User: How can a nanobody cover a patch of helices and loops where oily side chains, which favor burial, lie beside charged ones that need water or a partner? The target is a glutathione S-transferase family protein from Pseudomonadota.

Target: MNPNRTVPVLKDNGGEALWETGAILRYLADRYGPSSFWPKTPAERAQVDKWAEWAKLNVALLFTGPVFWRVVRTPEADKDPGAIASALRALHANLLIAEEHLQHSTWLSGDSFTLADIQMGHVLYRYFDIDIARPKLPNLRRYYERLMERPAYLAHVAISYEELRGALPG

Starting nanobody: QVQLQESGGGLVQPGGSLRLSCIASGRTDIIDFTGWFRQVPGKERTFVSGIYSAGDITYYVNSVKGRFTISRDRAKNTVYLQMNSLKPEDTAVYYCAAESFSLDAVYWGQGTQVTVSS

The two are predicted to dock like this:
């Protein structure tokens, strides 16, 4: 039985600590979620966790501070176009890896929507929403469009984006 | 394979309350997540509140925290959204959505209008 019908940390996960969000989601998915979302066997779980950690380390960390903060949170007078351009080149190198992978995989970890797709998708909502130059990434775009159709993705994206925009992180 | 029927919408004064119901029928055992979304004409649907079947874990968008409460009656296959302290900005069509992660399936209801007149 879970006596806390609202988990405060999940509701407060709109801050900057993406790794805390992932750890909490893995804990809740392990205790309460279906096995396709966070598998129970070590081998299957390792595959999901590999992509979740890849997205965090190689996409989210390259995006949130280096791109999002410089483009969205920095006053216009203080913006550094060269730093933004360099950050986008680094990010896009890694998005090209995801682009190639998604040519052969429906979701990051295979044929099933998993926790890894929440981790990747968190970044993609902002990436496609903010005012930046983007290369053509047709597989990633189709993947993002599939995410936008899912209620669970929309629920997590709205929570993360709104709390970051309107809340002062603890 | 899952059908969702919303009810409970209507016209209410600012500060009033409404309770929305989302009744699920068919293969309800496959539902992993149920959420309420709302849409104002000309805008995208936005998340309001959701509940995971496992553990009844709930989520809320900031603008409704403390005012709206999502809950579930497993015996009736019904998810409720209790909406208190309603504001004109809560006016929208409210949709219930259900998702099965393992079947990669999404189901939407037809929506129920909530109007908060100022």
């Amino acid at each position: 039985m879970n006596p806390n019908r609202t988990v405060p940390v999940l509701k407060d996960n709109g801050g900057e600590a993406l790794w805390e969000t992932g750890a909490i989601l893995r804990y809740l998915a392990d205790r309460y979620g279906p096995s396709s979302f966070w598998p129970k066997t070590p081998a299957e779980r390792a595959q999901v966790d590999k992509w979740a950690e890849w997205a965090k380390l190689n996409v989210a960390l390259l995006f949130t501070g280096p791109v999002f903060w410089r483009v969205v949170r920095t006053p216009e007078a203080d913006k550094d176009p060269g730093a933004i351009a360099s950050a986008l080149r680094a990010l896009h190198a890694n998005l090209l890896i995801a682009e190639e992978h998604l040519q052969h995989s429906t979701w990051l970890s295979g044929d099933s929507f998993t926790l890894a797709d929440i981790q990747m998708g968190h970044v993609l909502y902002r990436y496609f929403d903010i005012d930046i130059a983007r290369p053509k990434l047709p597989n990633l775009r189709r993947y993002y469009e599939r995410l936008m159709e899912r209620p669970a993705y929309l629920a997590h994206v709205a929570i993360s984006y709104e709390e970051l925009r309107g809340a002062l992180p603890g | 394979q899952v059908q969702l029927q919303e009810s409970g919408g209507g016209l209410v004064q600012p500060g009033g309350s409404l309770r929305l119901s989302c009744i699920a029928s068919g293969r309800t055992d496959i539902i992993d997540f149920t959420g309420w979304f709302r849409q104002v004409p000309g805008k995208e649907r936005t998340f309001v509140s959701g509940i995971y079947s496992a553990g009844d874990i709930t989520y809320y968008v900031n603008s409704v925290k403390g005012r709206f409460t999502i809950s579930r009656d497993r015996a009736k296959n019904t998810v409720y959204l209790q909406m208190n302290s309603l504001k004109p900005e809560d006016t929208a069509v409210y949709y219930c959505a259900a998702e099965s992660f393992s079947l990669d399936a999404v189901y939407w209801g037809q929506g129920t209008q909530v109007t908060v007149s100022s």

Expert: It has to match both shape and polarity, using its three CDR loops and its framework. All structures and binding effects here are computed estimates, with no experimental test behind them. Numbering is sequential along each chain, not an antibody scheme. Each mutant is built on, and compared with, the best design so far, called the reference.

User: What does F101→Y do in the binder's CDR3?

Expert: It gives a predicted loss. F101 rests against target F37 and A152, a nonpolar spot that may not suit a hydroxyl, though the mutant has no reliable pose to confirm this.

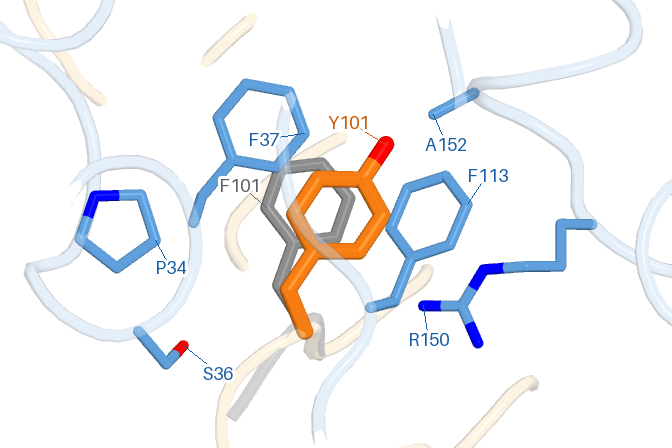
F101→Y overlaid on the reference pose near target F37 and A152, with the old side chain gray, the new one orange and target residues blue. Here and below, any dashes link polar atoms that lie close in one sampled model; some don't hold up in repeat predictions, and the text doesn't count them.

User: And D32→M in CDR1 with E99→F in CDR3?

Expert: The pair is predicted to be deleterious, and its pose is uncertain. Binder D32 touches target P34, while E99 makes a salt bridge with target R150 and a hydrogen bond to the A152 backbone. Phenylalanine can form neither bond, a plausible cost, but the mutations are not separated.

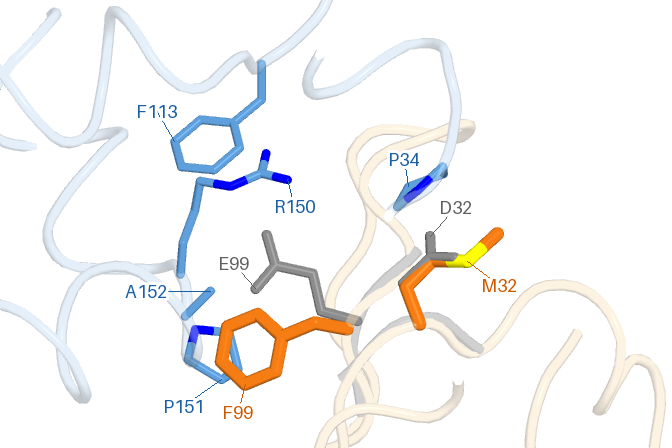
D32→M and E99→F overlaid on the reference pose, with target P34, R150 and A152.

User: What about D32→Y alone?

Expert: That is a predicted loss. A large ring replaces the small acid beside target P34, but without a dependable pose the cause is unclear.

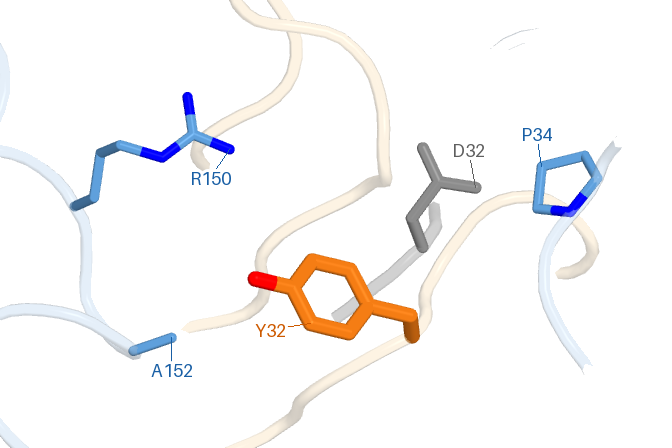
D32→Y with target P34, R150 and A152.

User: How does G55→E fare in CDR2?

Expert: It is predicted to be deleterious. The glycine only grazes target Y32, and the mutant does not settle into a clear pose, so contacts offer no explanation.

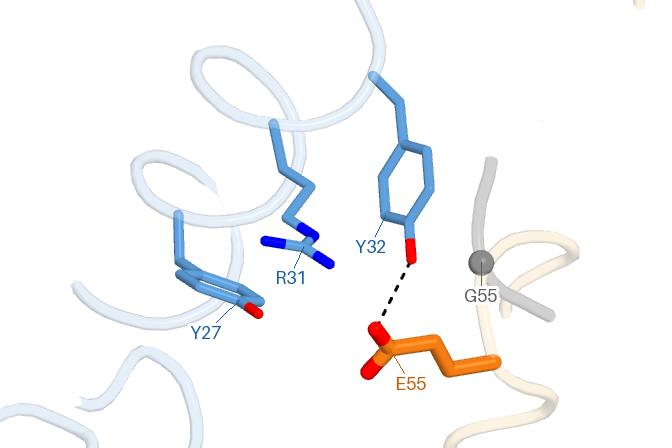
G55→E with target Y27, R31 and Y32.

User: What if E99→D shortens that acid?

Expert: The result is a predicted gain, and D99 enters the reference. It keeps the salt bridge to target R150 and the hydrogen bond to the A152 backbone. Binder S100 and N62 add backbone hydrogen bonds to target R150 and E162, respectively, and binder V106 now meets R150. The shorter acid probably lets the loop sit closer.

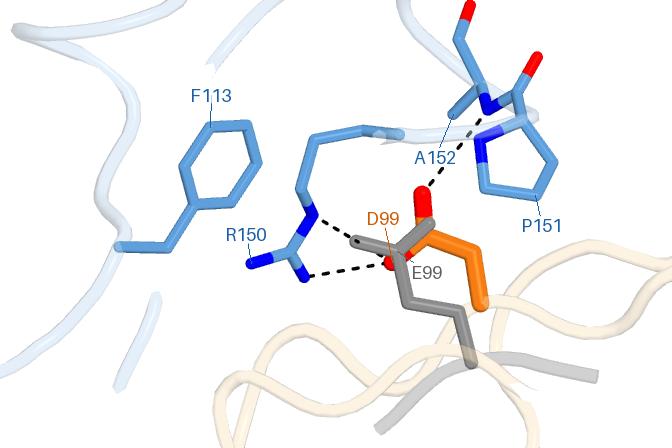
E99→D with target R150, P151 and A152.

User: What happens with F101→Q?

Expert: A large predicted loss follows, with no trustworthy pose. F101 by now nestles among target P34, F37, F113 and A152, and a flexible, polar amide probably fills that hydrophobic site poorly.

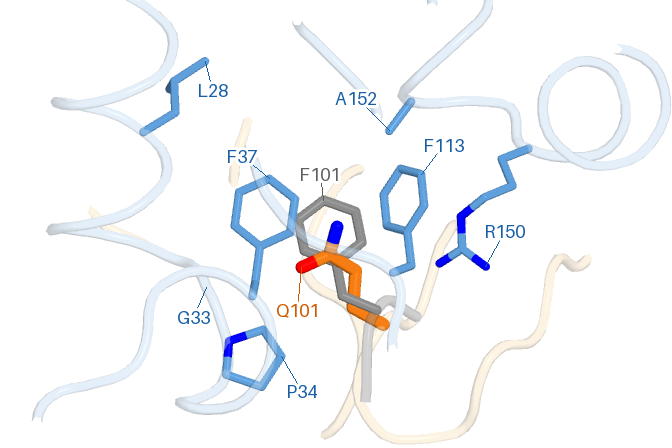
F101→Q with target P34, F37, F113 and A152.

User: And D32→Y together with A105→K in CDR3?

Expert: They are predicted to be strongly deleterious, and the pose is unresolved. Binder D32 lies against target P34, and A105 just reaches R150. Lysine might repel that arginine, but D32→Y is already unfavorable alone in the starting design.

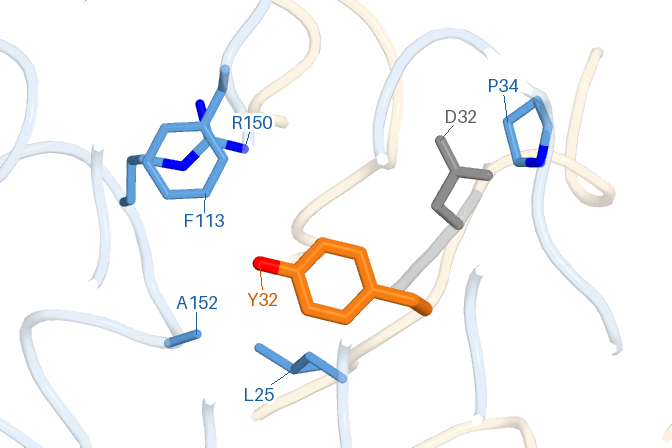
D32→Y with target P34, F113 and R150.

User: What about D56→E in CDR2 and V106→E in CDR3?

Expert: This mutant shows a large predicted loss and no convincing pose. Binder D56 has no stable contact, whereas V106 leans on target R150 and P151. Putting a charge on that snug contact, near target E149, is the likelier problem, though it is not isolated.

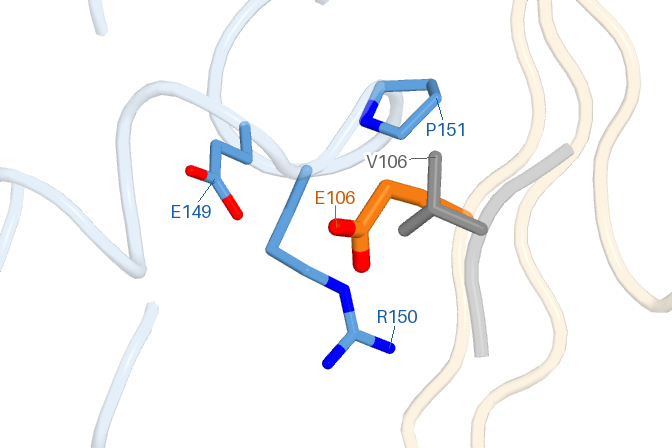
V106→E with target E149, R150 and P151.

User: How about Y52→L in CDR2 with F101→Y?

Expert: Together they are predicted to be deleterious. Binder position 52 gives up a faint contact with target A152, while Y101 keeps the phenylalanine's neighbors. Burying the hydroxyl could be costly, consistent with F101→Y alone, but leucine's share is unknown.

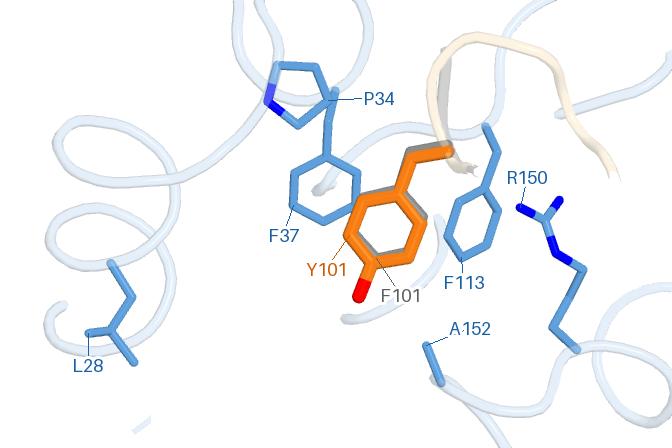
F101→Y with target P34, F37, F113 and A152.

User: What comes of I30→S in CDR1 and A54→W in CDR2?

Expert: A predicted gain, so both are carried forward. Binder position 30 has no lasting contact either way. A54 reaches only target Y32, whereas W54 spreads over L28, Y32, G33 and P34, and the pose shifts. The indole's broad nonpolar face is the likely source, although the mutations arrive together.

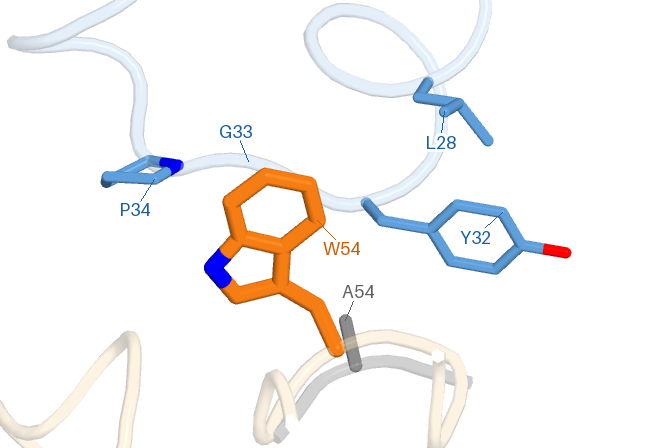
A54→W with target L28, Y32, G33 and P34.

User: And G55→Y with D104→G in CDR3?

Expert: The combination is predicted to be neutral, leaving the reference unchanged. Binder Y55 gains contacts with target Y32 and N4, including a hydrogen bond to the N4 backbone. Removing D104 sacrifices a salt bridge to target R150 and a hydrogen bond to W107. These effects may cancel.

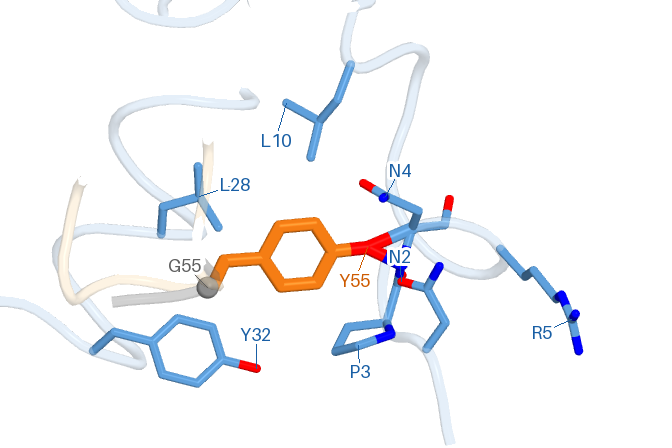
G55→Y near target N4 and Y32, with the old binder overlaid on the new pose.

User: What do the reversions W54→A and D99→E do?

Expert: They bring a large predicted loss. The pose moves, and A54 retains only target Y32. E99 still pairs with target R150, but binder S100 loses its backbone hydrogen bond to that residue. New contacts from binder W108 to target P151 and L154 evidently do not compensate.

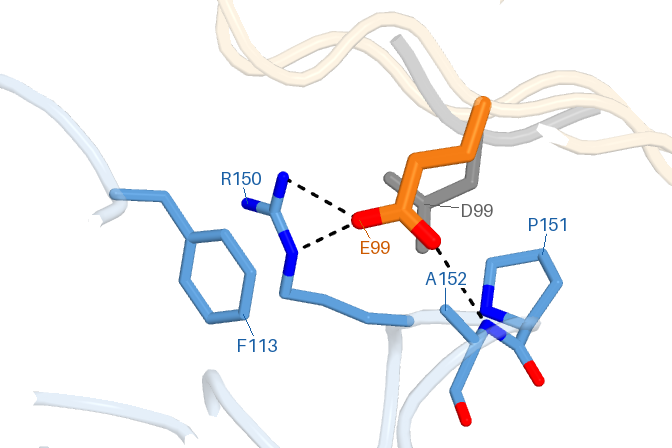
D99→E with target R150, P151 and A152.

User: And D99→N?

Expert: This is predicted to be deleterious. Asparagine still touches target R150 and P151, but the salt bridge and the hydrogen bond to the A152 backbone disappear. As the two side chains are similar in size, the charge appears to matter.

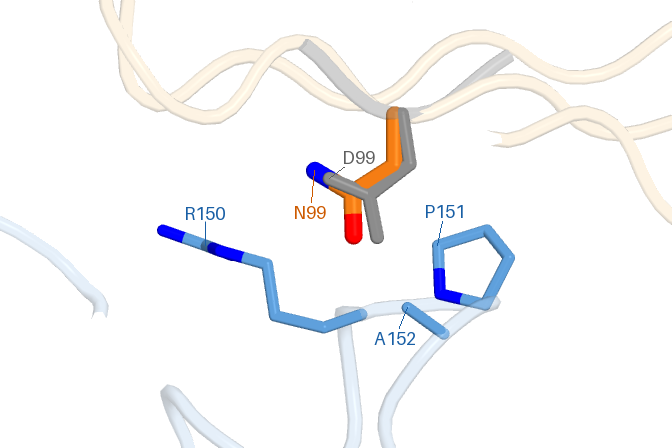
D99→N with target R150, P151 and A152.

User: What about Y59→F in CDR2?

Expert: It is predicted to be neutral and is not kept. The tyrosine only brushes target I159, while phenylalanine sits against H156 and I159. The hydroxyl seems dispensable here, and the added contact brings no clear benefit.

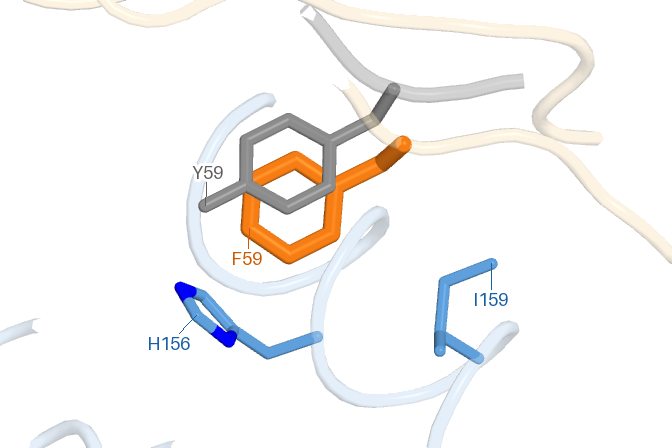
Y59→F with target H156 and I159.

User: How does Y52→M turn out?

Expert: It yields a large predicted gain and becomes the reference. Light contact with target A152 gives way to light contact with L18. Elsewhere, binder N62 settles against target E162, and binder S102 replaces D32 and F101 against target P34. These changes hardly explain so large an effect; perhaps flexible methionine lets its neighbors seat better.

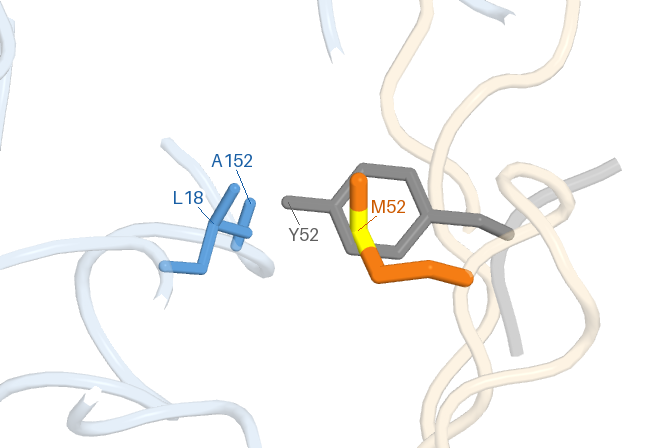
Y52→M with target L18 and A152.

User: What about W54→A with D99→L?

Expert: That is predicted to be strongly deleterious, with no credible pose. Alanine cannot span the tryptophan's patch, now target L28, A29, Y32, G33 and F37, and leucine cannot form a salt bridge with target R150. Both probably contribute.

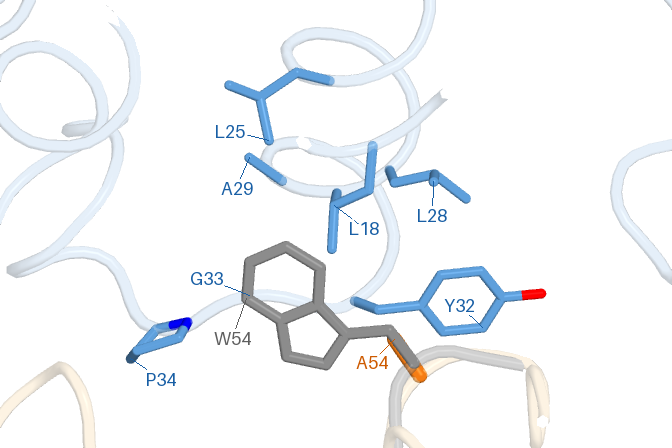
W54→A overlaid on the reference pose, with target L28, A29, Y32 and G33.

User: And W54→A with D99→E, now that M52 is present?

Expert: The predicted loss is again large. The pose shifts, A54 touches only target Y32, and binder S100 and S102 lose their contacts with target R150 and P34, respectively. E99 keeps the salt bridge, so that bond and M52 together seem insufficient.

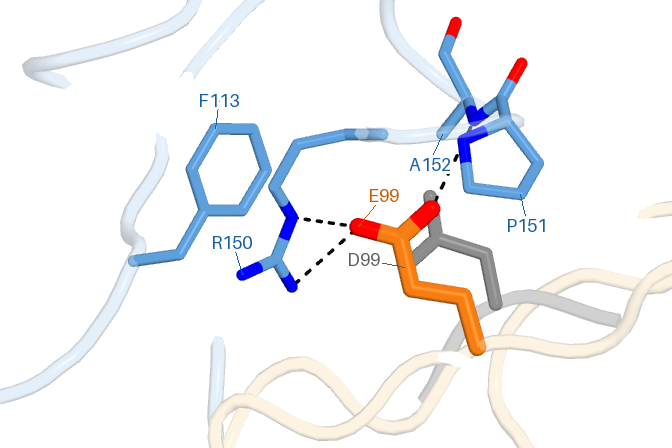
D99→E with target R150, P151 and A152.

User: What do G55→A and F101→W do?

Expert: They produce a predicted loss. A55 lacks glycine's slight contact with target Y32, and W101 keeps target F37 and F113 but leaves A152. Binder W54 and I57 also lose target F37 and L28, respectively. The bigger ring may crowd the site, though alanine could also disturb CDR2.

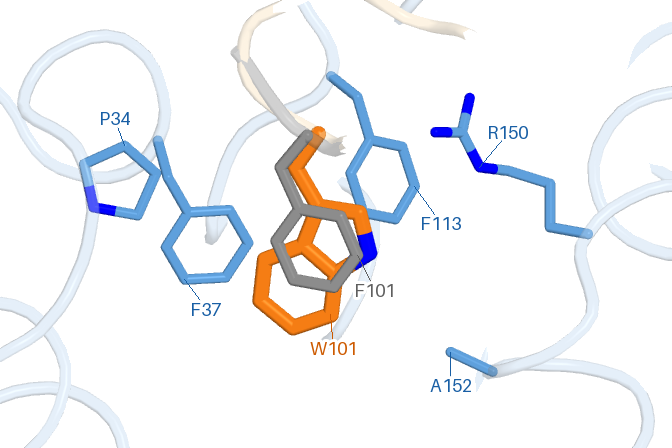
F101→W with target F37, F113 and A152.

User: Which design is best overall?

Expert: The one carrying I30→S, Y52→M, A54→W and E99→D, with a large predicted gain over the start and a confidently modeled interface.

Final nanobody: QVQLQESGGGLVQPGGSLRLSCIASGRTDSIDFTGWFRQVPGKERTFVSGIMSWGDITYYVNSVKGRFTISRDRAKNTVYLQMNSLKPEDTAVYYCAADSFSLDAVYWGQGTQVTVSS

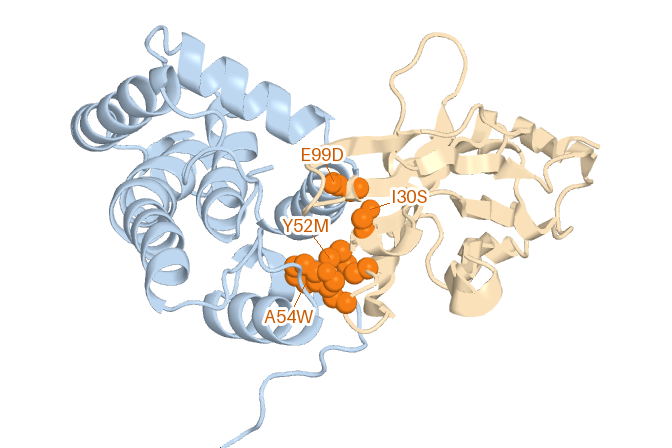
The final complex, with the target pale blue, the binder pale orange and side chains that differ from the start as orange spheres.

User: So what does this target want from a binder?

Expert: The predictions favor a short acid between hydrophobic contacts. At binder position 99, aspartate pairs with target R150 and the A152 backbone, and does better than glutamate or asparagine. Binder D104 also engages target R150 and W107. Phenylalanine suits position 101, against target F37, F113 and A152. Tryptophan at 54 covers the patch around target L28 and Y32, though its benefit is never isolated, and methionine is favored over tyrosine at 52.

Binder F33, F37, F47 and V106 add nonpolar cover around target P151, L154 and A155, while position 59 accepts tyrosine or phenylalanine. The predictions argue against removing the charge at 99, a polar group at 101, tyrosine at 32 and glutamate at 55. Less certainly, they disfavor tryptophan at 101, lysine at 105 and glutamate at 106.